The target is a Trm112 family protein from a Nitrososphaeria archaeon. Its binding site combines helices and loops, with leucine, isoleucine, methionine and proline side chains lying among charged ones.

Target sequence: MRYRLMDILLCPVCRNYPLELHVFEEHEAKPAEEPKETCEVYCSYKNIKPSDVERKSLLESCRSCLNVKIKWGMIVCRKCGRWFPISDEIPVMLPDELRKAKDDKDFLKMFEKKAPAEVVSGGKPTHL

Starting binder, a nanobody of 124 residues: QVQLVESGGGSVQAGGSLRLSCAASGSTFDYYSMAWFRQAPGKGREGVAVIAGKTYYADAVKGRFTISQDNAKNTLYLQMNSLKPEDTAMYYCAASNLFLRARLPRFKEYVDYWGQGTQVTVSS

Co-folded model of the target and the binder:
């Protein structure tokens, strides 16, 4: 998963935007394309609003952004309290009826020390 | 896994109308962002319209085309009015596992499922 996805990603349940990103592991990956534009609303790579910085400076950091992929992480919707795993570079953005509680608990156990404590203990659809 | 099947293509004279349909099987549209793409001969596949929280249209079709979906029938529609010869293309239904508030170029990066397409031919 690229950081840039967070600029356009909605909660699959409540359609909330923007979502919260937690990165547990990232790796270097060659970019598929040169950056032509910055993110519009939220730069999750620098954790800033694009409107708060000079466009040329931000566009330069987008080159670095496109050199990394997120391997493991978590996406949190603060409107409905749901969380979604980033598993082996894939954001698994499933509604509740397609979630498997055992797999979710295994993921939370694996990243218990890195994930937000309130999500581990009280997140939806599944918590420890 | 979802399978997408387009219908409603055909030949029409300039100024005419067509309504494309895309039926899904294997899952419900409630779990996907849906879009229409088209490919003219010798060109790349380009976005036409997307539904994902909001609707977005390509500039070339704004005011003439309307994307809609009927979740009860698990069907996506494209109403095409005031058709022009440059609208001649193969039209594809597309779905993403992600809900995206994206302009059409960004949406294409995240398409997980494509239909086989339906041909639209607009004669002058």
């Amino acid at each position: 998963m690229r950081y840039r996805l967070m600029d356009i990603l909605l909660c699959p349940v409540c359609r909330n935007y923007p979502l919260e990103l937690h990165v547990f592991e990232e790796h270097e990956a060659k970019p598929a394309e040169e950056p032509k534009e910055t993110c519009e609303v939220y730069c999750s790579y620098k954790n800033i609003k694009p409107s708060d910085v000079e466009r040329k400076s931000l566009l330069e950091s987008c080159r670095s952004c496109l050199n990394v992929k997120i391997k493991w992480g978590m996406i949190v919707c603060r409107k409905c309290g749901r969380w979604f795993p980033i598993s082996d570079e894939i954001p698994v953005m499933l509604p509740d009826e397609l979630r498997k509680a055992k797999d979710d608990k295994d993921f939370l156990k694996m990243f218990e020390k890195k994930a937000p404590a309130e999500v581990v203990s009280g997140g939806k659809p599944t918590h420890l | 896994q979802v399978q997408l099947v387009e219908s409603g293509g055909g030949s029409v004279q300039a100024g005419g109308s067509l309504r494309l349909s895309c039926a899904a099987s294997g899952s419900t549209f409630d779990y996907y962002s849906m879009a229409w793409f088209r490919q003219a001969p010798g060109k790349g596949r380009e976005g036409v319209a997307v539904i994902a929280g909001k609707t977005y249209y390509a500039d070339a079709v704004k005011g003439r085309f309307t994307i809609s979906q009927d979740n009860a029938k698990n069907t996506l529609y494209l109403q095409m009015n005031s058709l022009k010869p440059e609208d001649t293309a193969m039209y594809y239904c597309a779905a993403s596992n992600l809900f995206l508030r994206a302009r059409l170029p960004r949406f294409k990066e995240y398409v997980d499922y494509w239909g086989q397409g339906t041909q639209v031919t607009v004669s002058s």

All structures and binding effects described here came from computation, and none was measured. Residues are numbered sequentially along each chain, without an antibody numbering scheme.

In the starting model, the binder's CDR3 loop made most of the contacts. It covered target Leu5, Ile8, Leu9 and Leu10 and formed salt bridges with target Glu37 and Glu40, while Tyr31 of CDR1 reached a patch around target Pro95. Each trial was compared with the incumbent, the best design so far, and its mutations were carried forward only if predicted binding improved.

Trial 1 put arginine in place of Lys108 in CDR3, and according to the prediction, the variant bound much like the incumbent. Neither side chain made a lasting contact with the target, so exchanging one positive residue for another probably had little to act on.

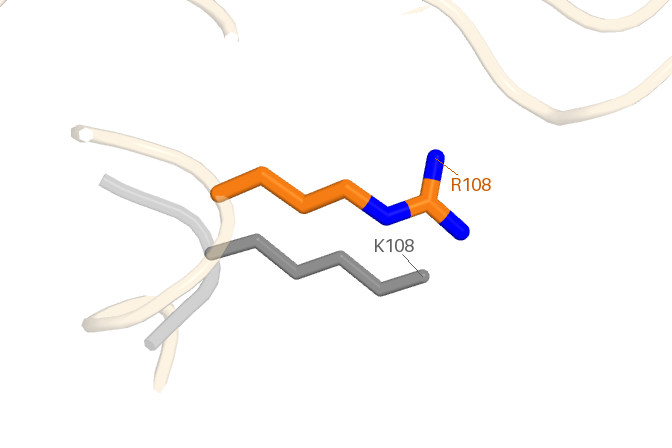
Arginine in place of Lys108, with the old side chain gray and the new one orange; target residues, blue in close-ups, are too distant to appear here. These views use one predicted model apiece and draw its polar contacts as dashes; a bond that most other predictions lack is treated as absent in the text.

Trial 2 put isoleucine in place of Leu98, glutamate in place of Phe99 and isoleucine in place of Arg106, all in CDR3, and the predicted interaction suffered badly. Binder Leu98 had nestled against target Leu5, Leu9 and Met93, Phe99 had covered target Leu10, Pro12 and Arg15, and Arg106 had hydrogen-bonded to the backbone of target Arg4. The variant could not be placed reliably. A charge on a largely nonpolar surface may have been costly, but no mutation was isolated.

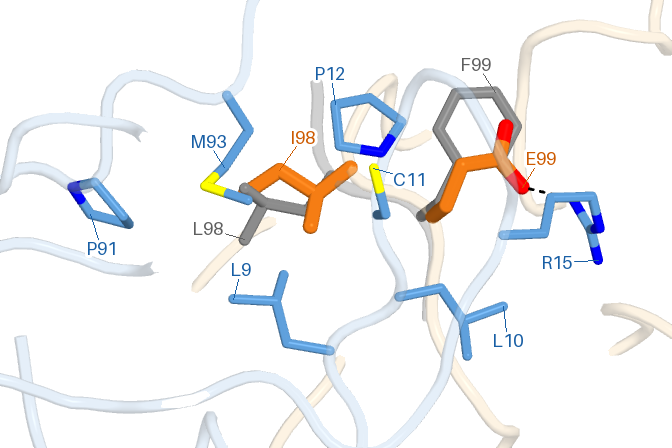
Glutamate in place of Phe99 and isoleucine in place of Leu98, with target Leu9, Leu10, Pro12, Arg15 and Met93.

Trial 3 evaluated isoleucine in place of Tyr31 in CDR1 and tyrosine in place of Leu100 in CDR3, and the computed call was strongly unfavorable. Tyr31 had rested on target Pro95, Glu97 and Leu98, and Leu100 on target Ile8 and Leu9. No dependable binding arrangement emerged, so crowding by the larger ring at position 100 was only a possibility.

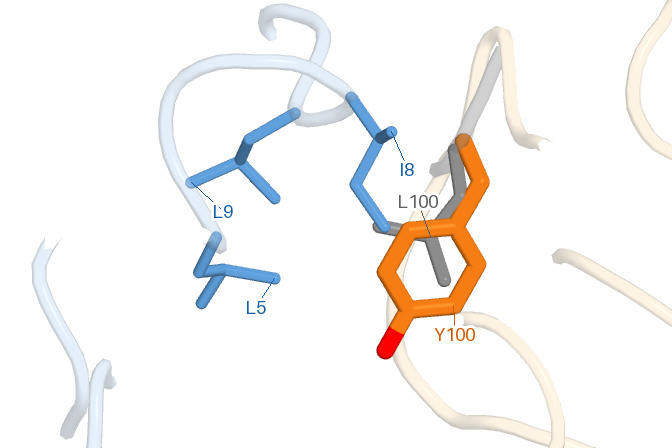
Tyrosine in place of Leu100, with target Leu5, Ile8 and Leu9.

With proline in place of Arg101 in CDR3, in trial 4, the binder's predicted hold loosened greatly. The arginine had made a backbone-to-backbone hydrogen bond with target Ile8, further hydrogen bonds to target Asp7 and Tyr17, and a salt bridge with target Glu40. Proline lacks both the charged side chain and a backbone NH, which may explain why the variant found no convincing fit.

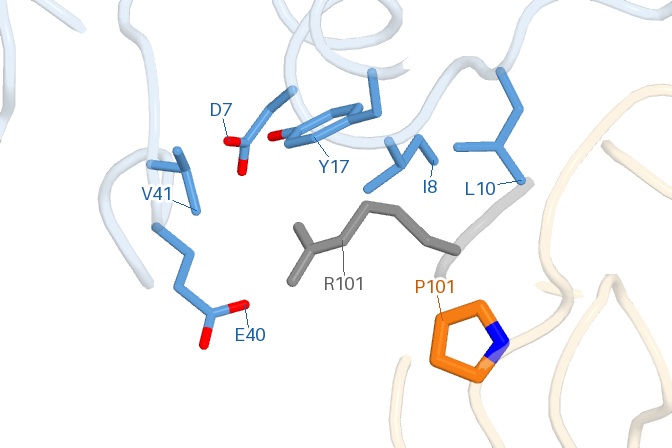
Proline in place of Arg101, overlaid on the earlier pose, with target Asp7, Ile8, Tyr17 and Glu40.

In trial 5, predicted binding with methionine in place of Leu100 remained comparable. Leucine had touched target Ile8 and Leu9, whereas methionine kept only Ile8. A flexible, nonpolar side chain of similar size was apparently adequate.

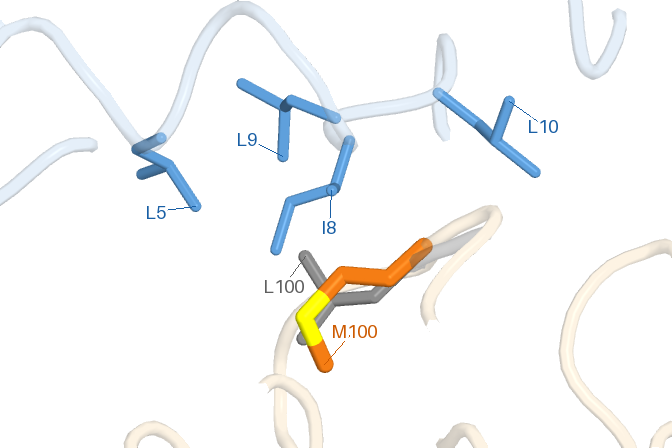
Methionine in place of Leu100, with target Leu5, Ile8, Leu9 and Leu10.

Trial 6 grafted aspartate in place of Gly53 in CDR2, which improved the predicted grip. Glycine had only grazed target Leu10, while aspartate settled against it. No salt bridge appeared, so the gain plausibly came from filling a gap. This variant became the incumbent.

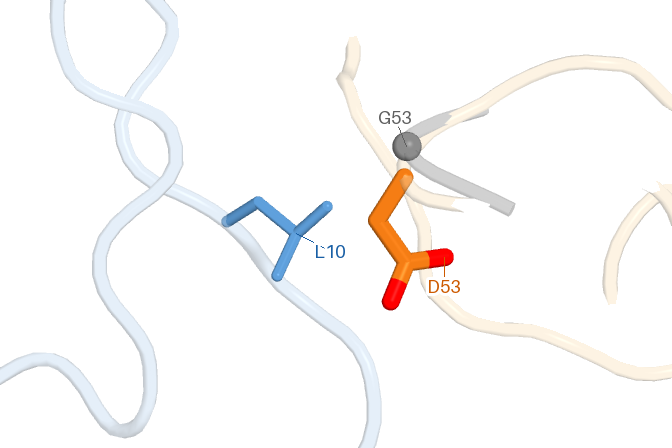
Aspartate in place of Gly53, with target Leu10.

Trial 7 put glycine back in place of Asp53 and proline in place of Ala102 in CDR3, and the variant was predicted to bind worse than the incumbent. Position 53 lost its packing on target Leu10, and position 102 its faint contact with target Ile8. Undoing the previous gain could account for this, although proline may have contributed.

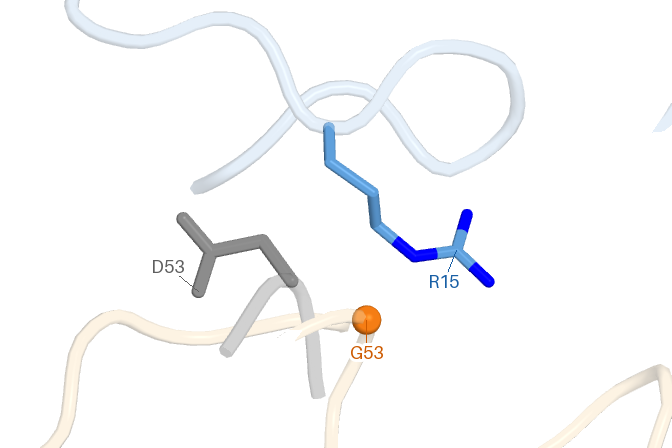
Glycine in place of Asp53, with the old binder overlaid on the new pose and target Arg15 drawn.

Trial 8 put alanine in place of Tyr31, tryptophan in place of Leu100 and tryptophan in place of CDR3's Tyr110, and the modelled interaction suffered severely. Alanine left the target's Pro95 patch, Trp100 lost target Leu9, and Trp110 still covered target Leu5 and Ile8. Binder Arg106 also lost its hydrogen bond and packing, suggesting that the bulky rings disturbed the loop.

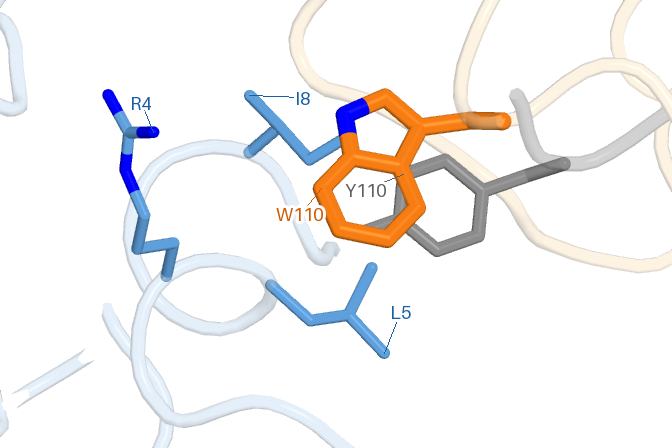
Tryptophan in place of Tyr110, with target Arg4, Leu5 and Ile8.

Trial 9 tested leucine in place of Phe29 in CDR1, and the computed call was neutral. Neither residue engaged the target consistently in this background, so there was probably little to lose.

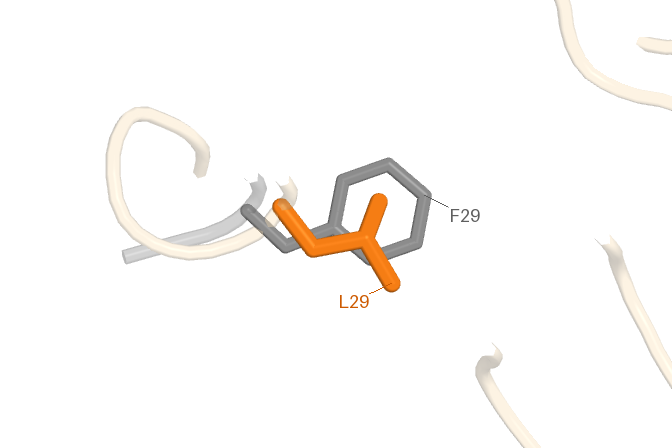
Leucine in place of Phe29, with no target residue near enough to draw.

With tyrosine in place of Asn97, valine in place of Arg101 and tryptophan in place of Ala102, all in CDR3, the predicted hold loosened in trial 10. Position 97 still skimmed target Met93, and Val101 kept the backbone bond and the packing on target Ile8, Leu10 and Tyr17. Position 102 lost only a marginal touch on target Ile8. These contacts did not explain the decline.

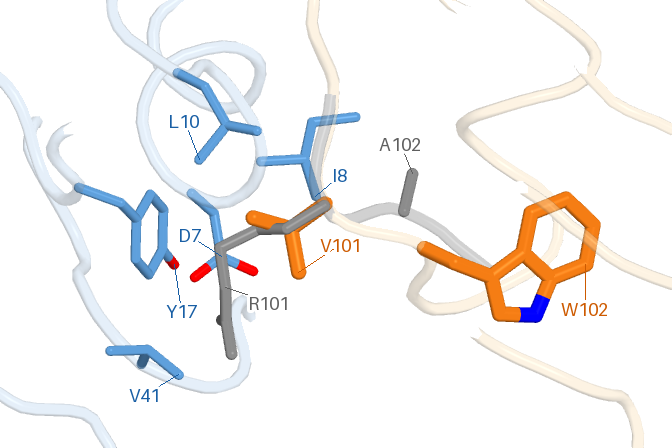
Valine in place of Arg101 and tryptophan in place of Ala102, with target Ile8, Leu10 and Tyr17.

After trial 11 put valine in place of Leu100, tryptophan in place of Arg101 and lysine in place of Arg106, predicted binding deteriorated sharply. Valine kept leucine's partners, and tryptophan extended the packing to target Asp7 and Val41. Lysine retained a salt bridge with target Asp7 but traded target Ile8 and the Arg4 backbone for target Glu37 and Thr38. No clear cause emerged, a reminder that added contacts need not mean a better fit.

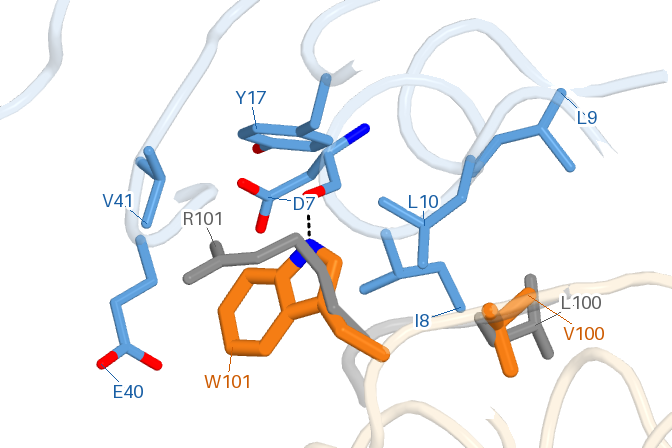
Tryptophan in place of Arg101 and valine in place of Leu100, with target Asp7, Ile8, Leu9, Tyr17 and Val41.

Trial 12 grafted tyrosine in place of Asp53, isoleucine in place of Leu98 and tyrosine in place of Arg106, which greatly loosened the predicted grip. The old residues had engaged target Leu10, the Leu5, Leu9 and Met93 cluster, and Asp7, respectively. The variant had no trustworthy pose. Isoleucine branches closer to the backbone than leucine and may have fitted that cluster poorly, though either new ring could also have interfered.

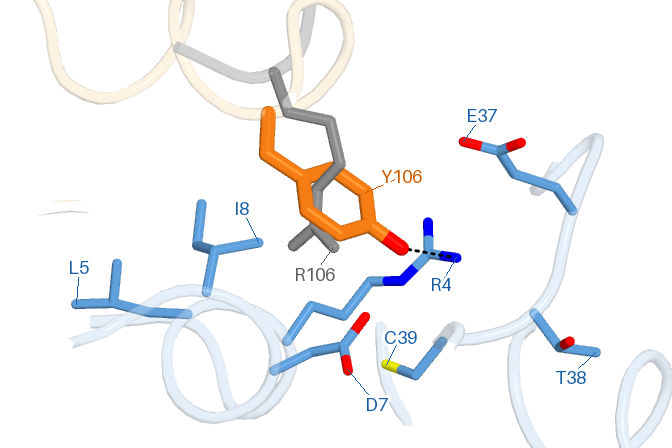
Tyrosine in place of Arg106, with target Arg4, Asp7, Ile8 and Glu37.

Trial 13 put threonine in place of Leu98 and glycine in place of Arg101, and according to the prediction, the variant bound far worse. Its position on the target was uncertain. A small polar residue facing target Leu5, Leu9 and Met93, together with no side chain facing target Ile8, Leu10 and Tyr17, probably removed too much packing.

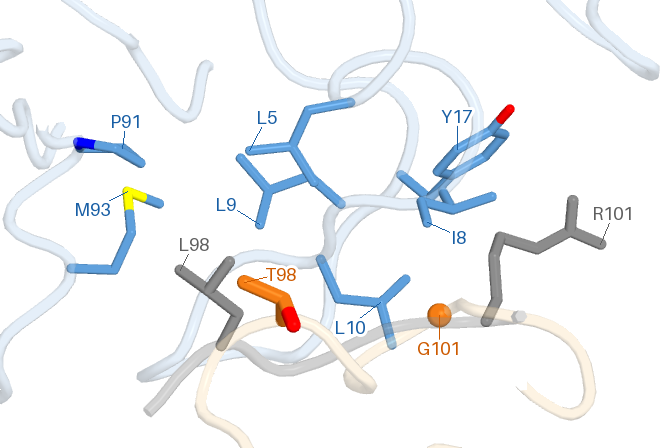
Glycine in place of Arg101 and threonine in place of Leu98, overlaid on the earlier pose, with target Leu5, Ile8, Leu9, Tyr17 and Met93.

Trial 14 put threonine in place of Tyr110, and the predicted interaction suffered. The ring had lain across target Leu5 and Ile8, which threonine scarcely reached, and binder Tyr31 also lost its packing on target Glu97. This lone mutation suggested that the helix's nonpolar face favors a large side chain.

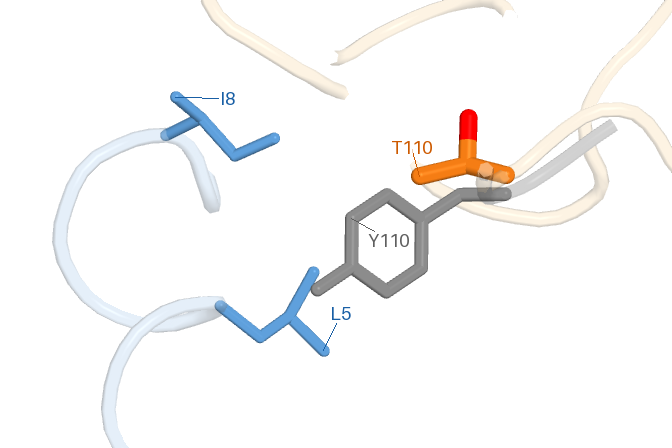
Threonine in place of Tyr110, with target Leu5 and Ile8.

Trial 15 evaluated phenylalanine in place of Tyr31 and tyrosine in place of Phe99, and the computed verdict was neutral. Position 31 lost its contacts, including a hydrogen bond to target Glu97. Tyr99 kept the backbone bond to target Leu10 and gained a hydrogen bond to target Arg15, while binder Phe29 and Tyr32 picked up target Leu98 and Pro12, respectively. Gains and losses may have cancelled.

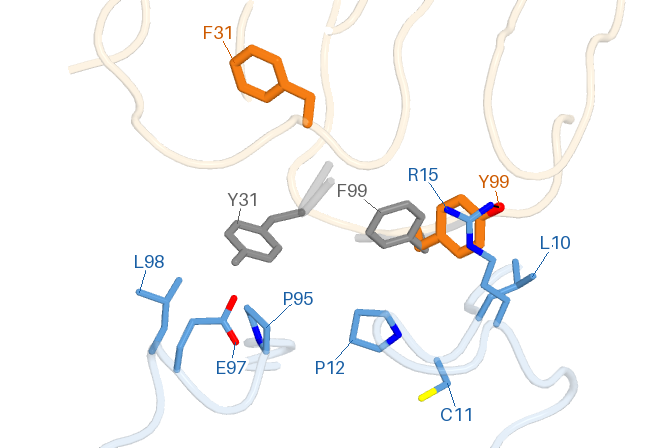
Tyrosine in place of Phe99 and phenylalanine in place of Tyr31, with target Leu10, Pro12, Arg15, Pro95 and Glu97.

With glutamine in place of Arg106, in trial 16, the predicted hold was essentially unchanged. Glutamine stayed against target Ile8 but lost the salt bridge to target Asp7 and the bond to the backbone of target Arg4. Removing a positive charge near that arginine may have compensated.

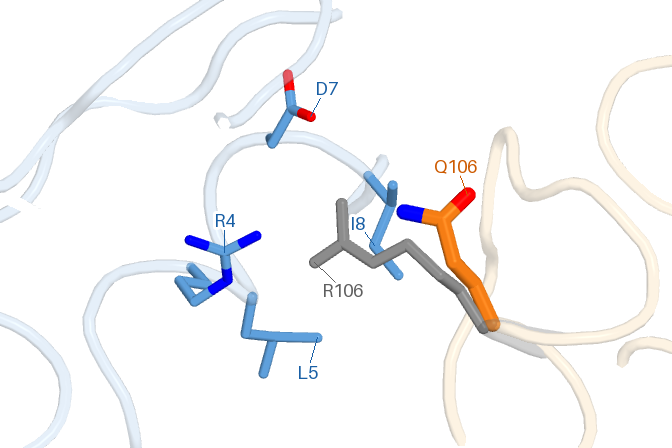
Glutamine in place of Arg106, with target Arg4, Leu5, Asp7 and Ile8.

After trial 17 put serine in place of Ala52 and asparagine in place of Tyr56 in CDR2, plus serine in place of Pro105 in CDR3, predicted binding improved. None of the old residues had steady contacts. Ser52 now brushed target Arg15 and Ser105 target Glu37, while Asn56 stayed clear. Binder Arg103 gained packing on target Glu40, and Tyr31 lost packing on target Glu97. The benefit may have come through loop shape, and all three mutations passed into the new incumbent.

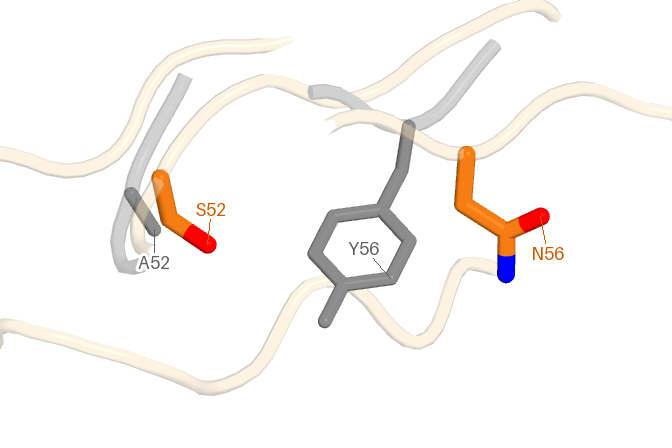
Serine in place of Ala52 and asparagine in place of Tyr56, with no target residue near enough to draw.

Trial 18 grafted glycine in place of Lys54 in CDR2 and asparagine in place of Asp112 in CDR3, which improved the predicted grip. Neither position held a steady contact before or after. Elsewhere, binder Phe29 settled onto target Pro95, Glu97 and Leu98, while Tyr31 lost its hydrogen bond to target Glu97 and Arg103 its salt bridges with target Asp7 and Glu37. The effect was presumably indirect, and both mutations were kept.

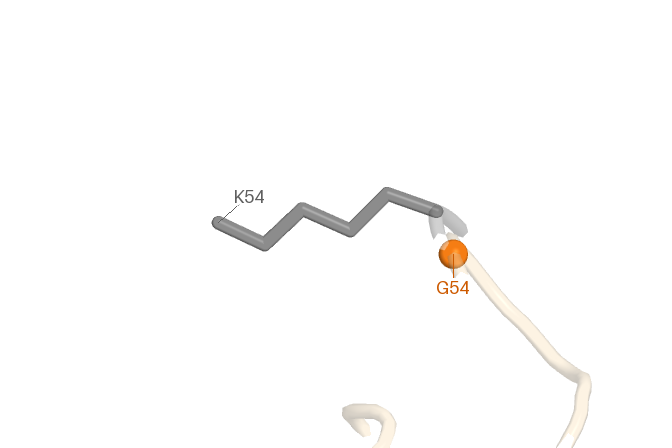
Glycine in place of Lys54, with no target residue near enough to draw.

That variant was the best overall. It carried Ser52, Asp53, Gly54, Asn56, Ser105 and Asn112, had a confidently modelled interface, and was predicted to bind far better than the starting design.

Final sequence: QVQLVESGGGSVQAGGSLRLSCAASGSTFDYYSMAWFRQAPGKGREGVAVISDGTNYADAVKGRFTISQDNAKNTLYLQMNSLKPEDTAMYYCAASNLFLRARLSRFKEYVNYWGQGTQVTVSS

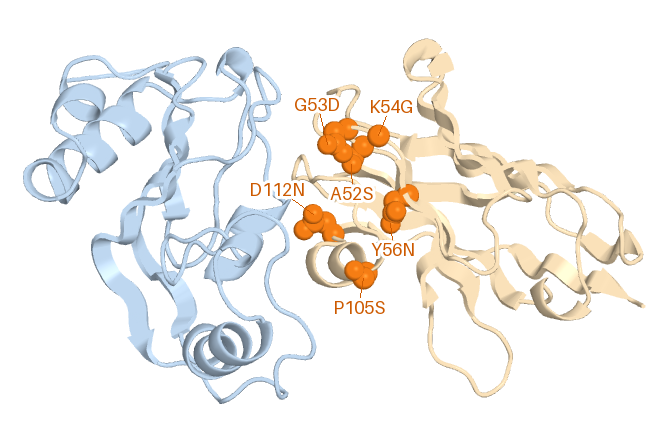
The final complex, with the target pale blue, the binder pale orange and the side chains that differ from the start as orange spheres.

Taken together, the predictions favored a CDR3 that covers the target's nonpolar Leu5, Ile8, Leu9 and Leu10 and pairs with the backbone of its Ile8 and Leu10. On the binder, that meant leucine at 98, an aromatic ring at 99, leucine or methionine at 100, arginine at 101 and a large ring at 110. Around this core, Asp53 added packing on target Leu10, Arg103 paired with target Glu40, and a CDR1 ring, finally Phe29, covered the target's Pro95 patch. Binder position 106 tolerated losing its charge to glutamine.

The clearest things to avoid in the binder were proline at 101 and a small residue such as threonine at 110. Replacing Leu98, charging position 99 or placing a bulky ring at 100 also accompanied large predicted losses, though always alongside other mutations. Every predicted gain left the core residues intact and came from mutations at or beyond the rim of the interface.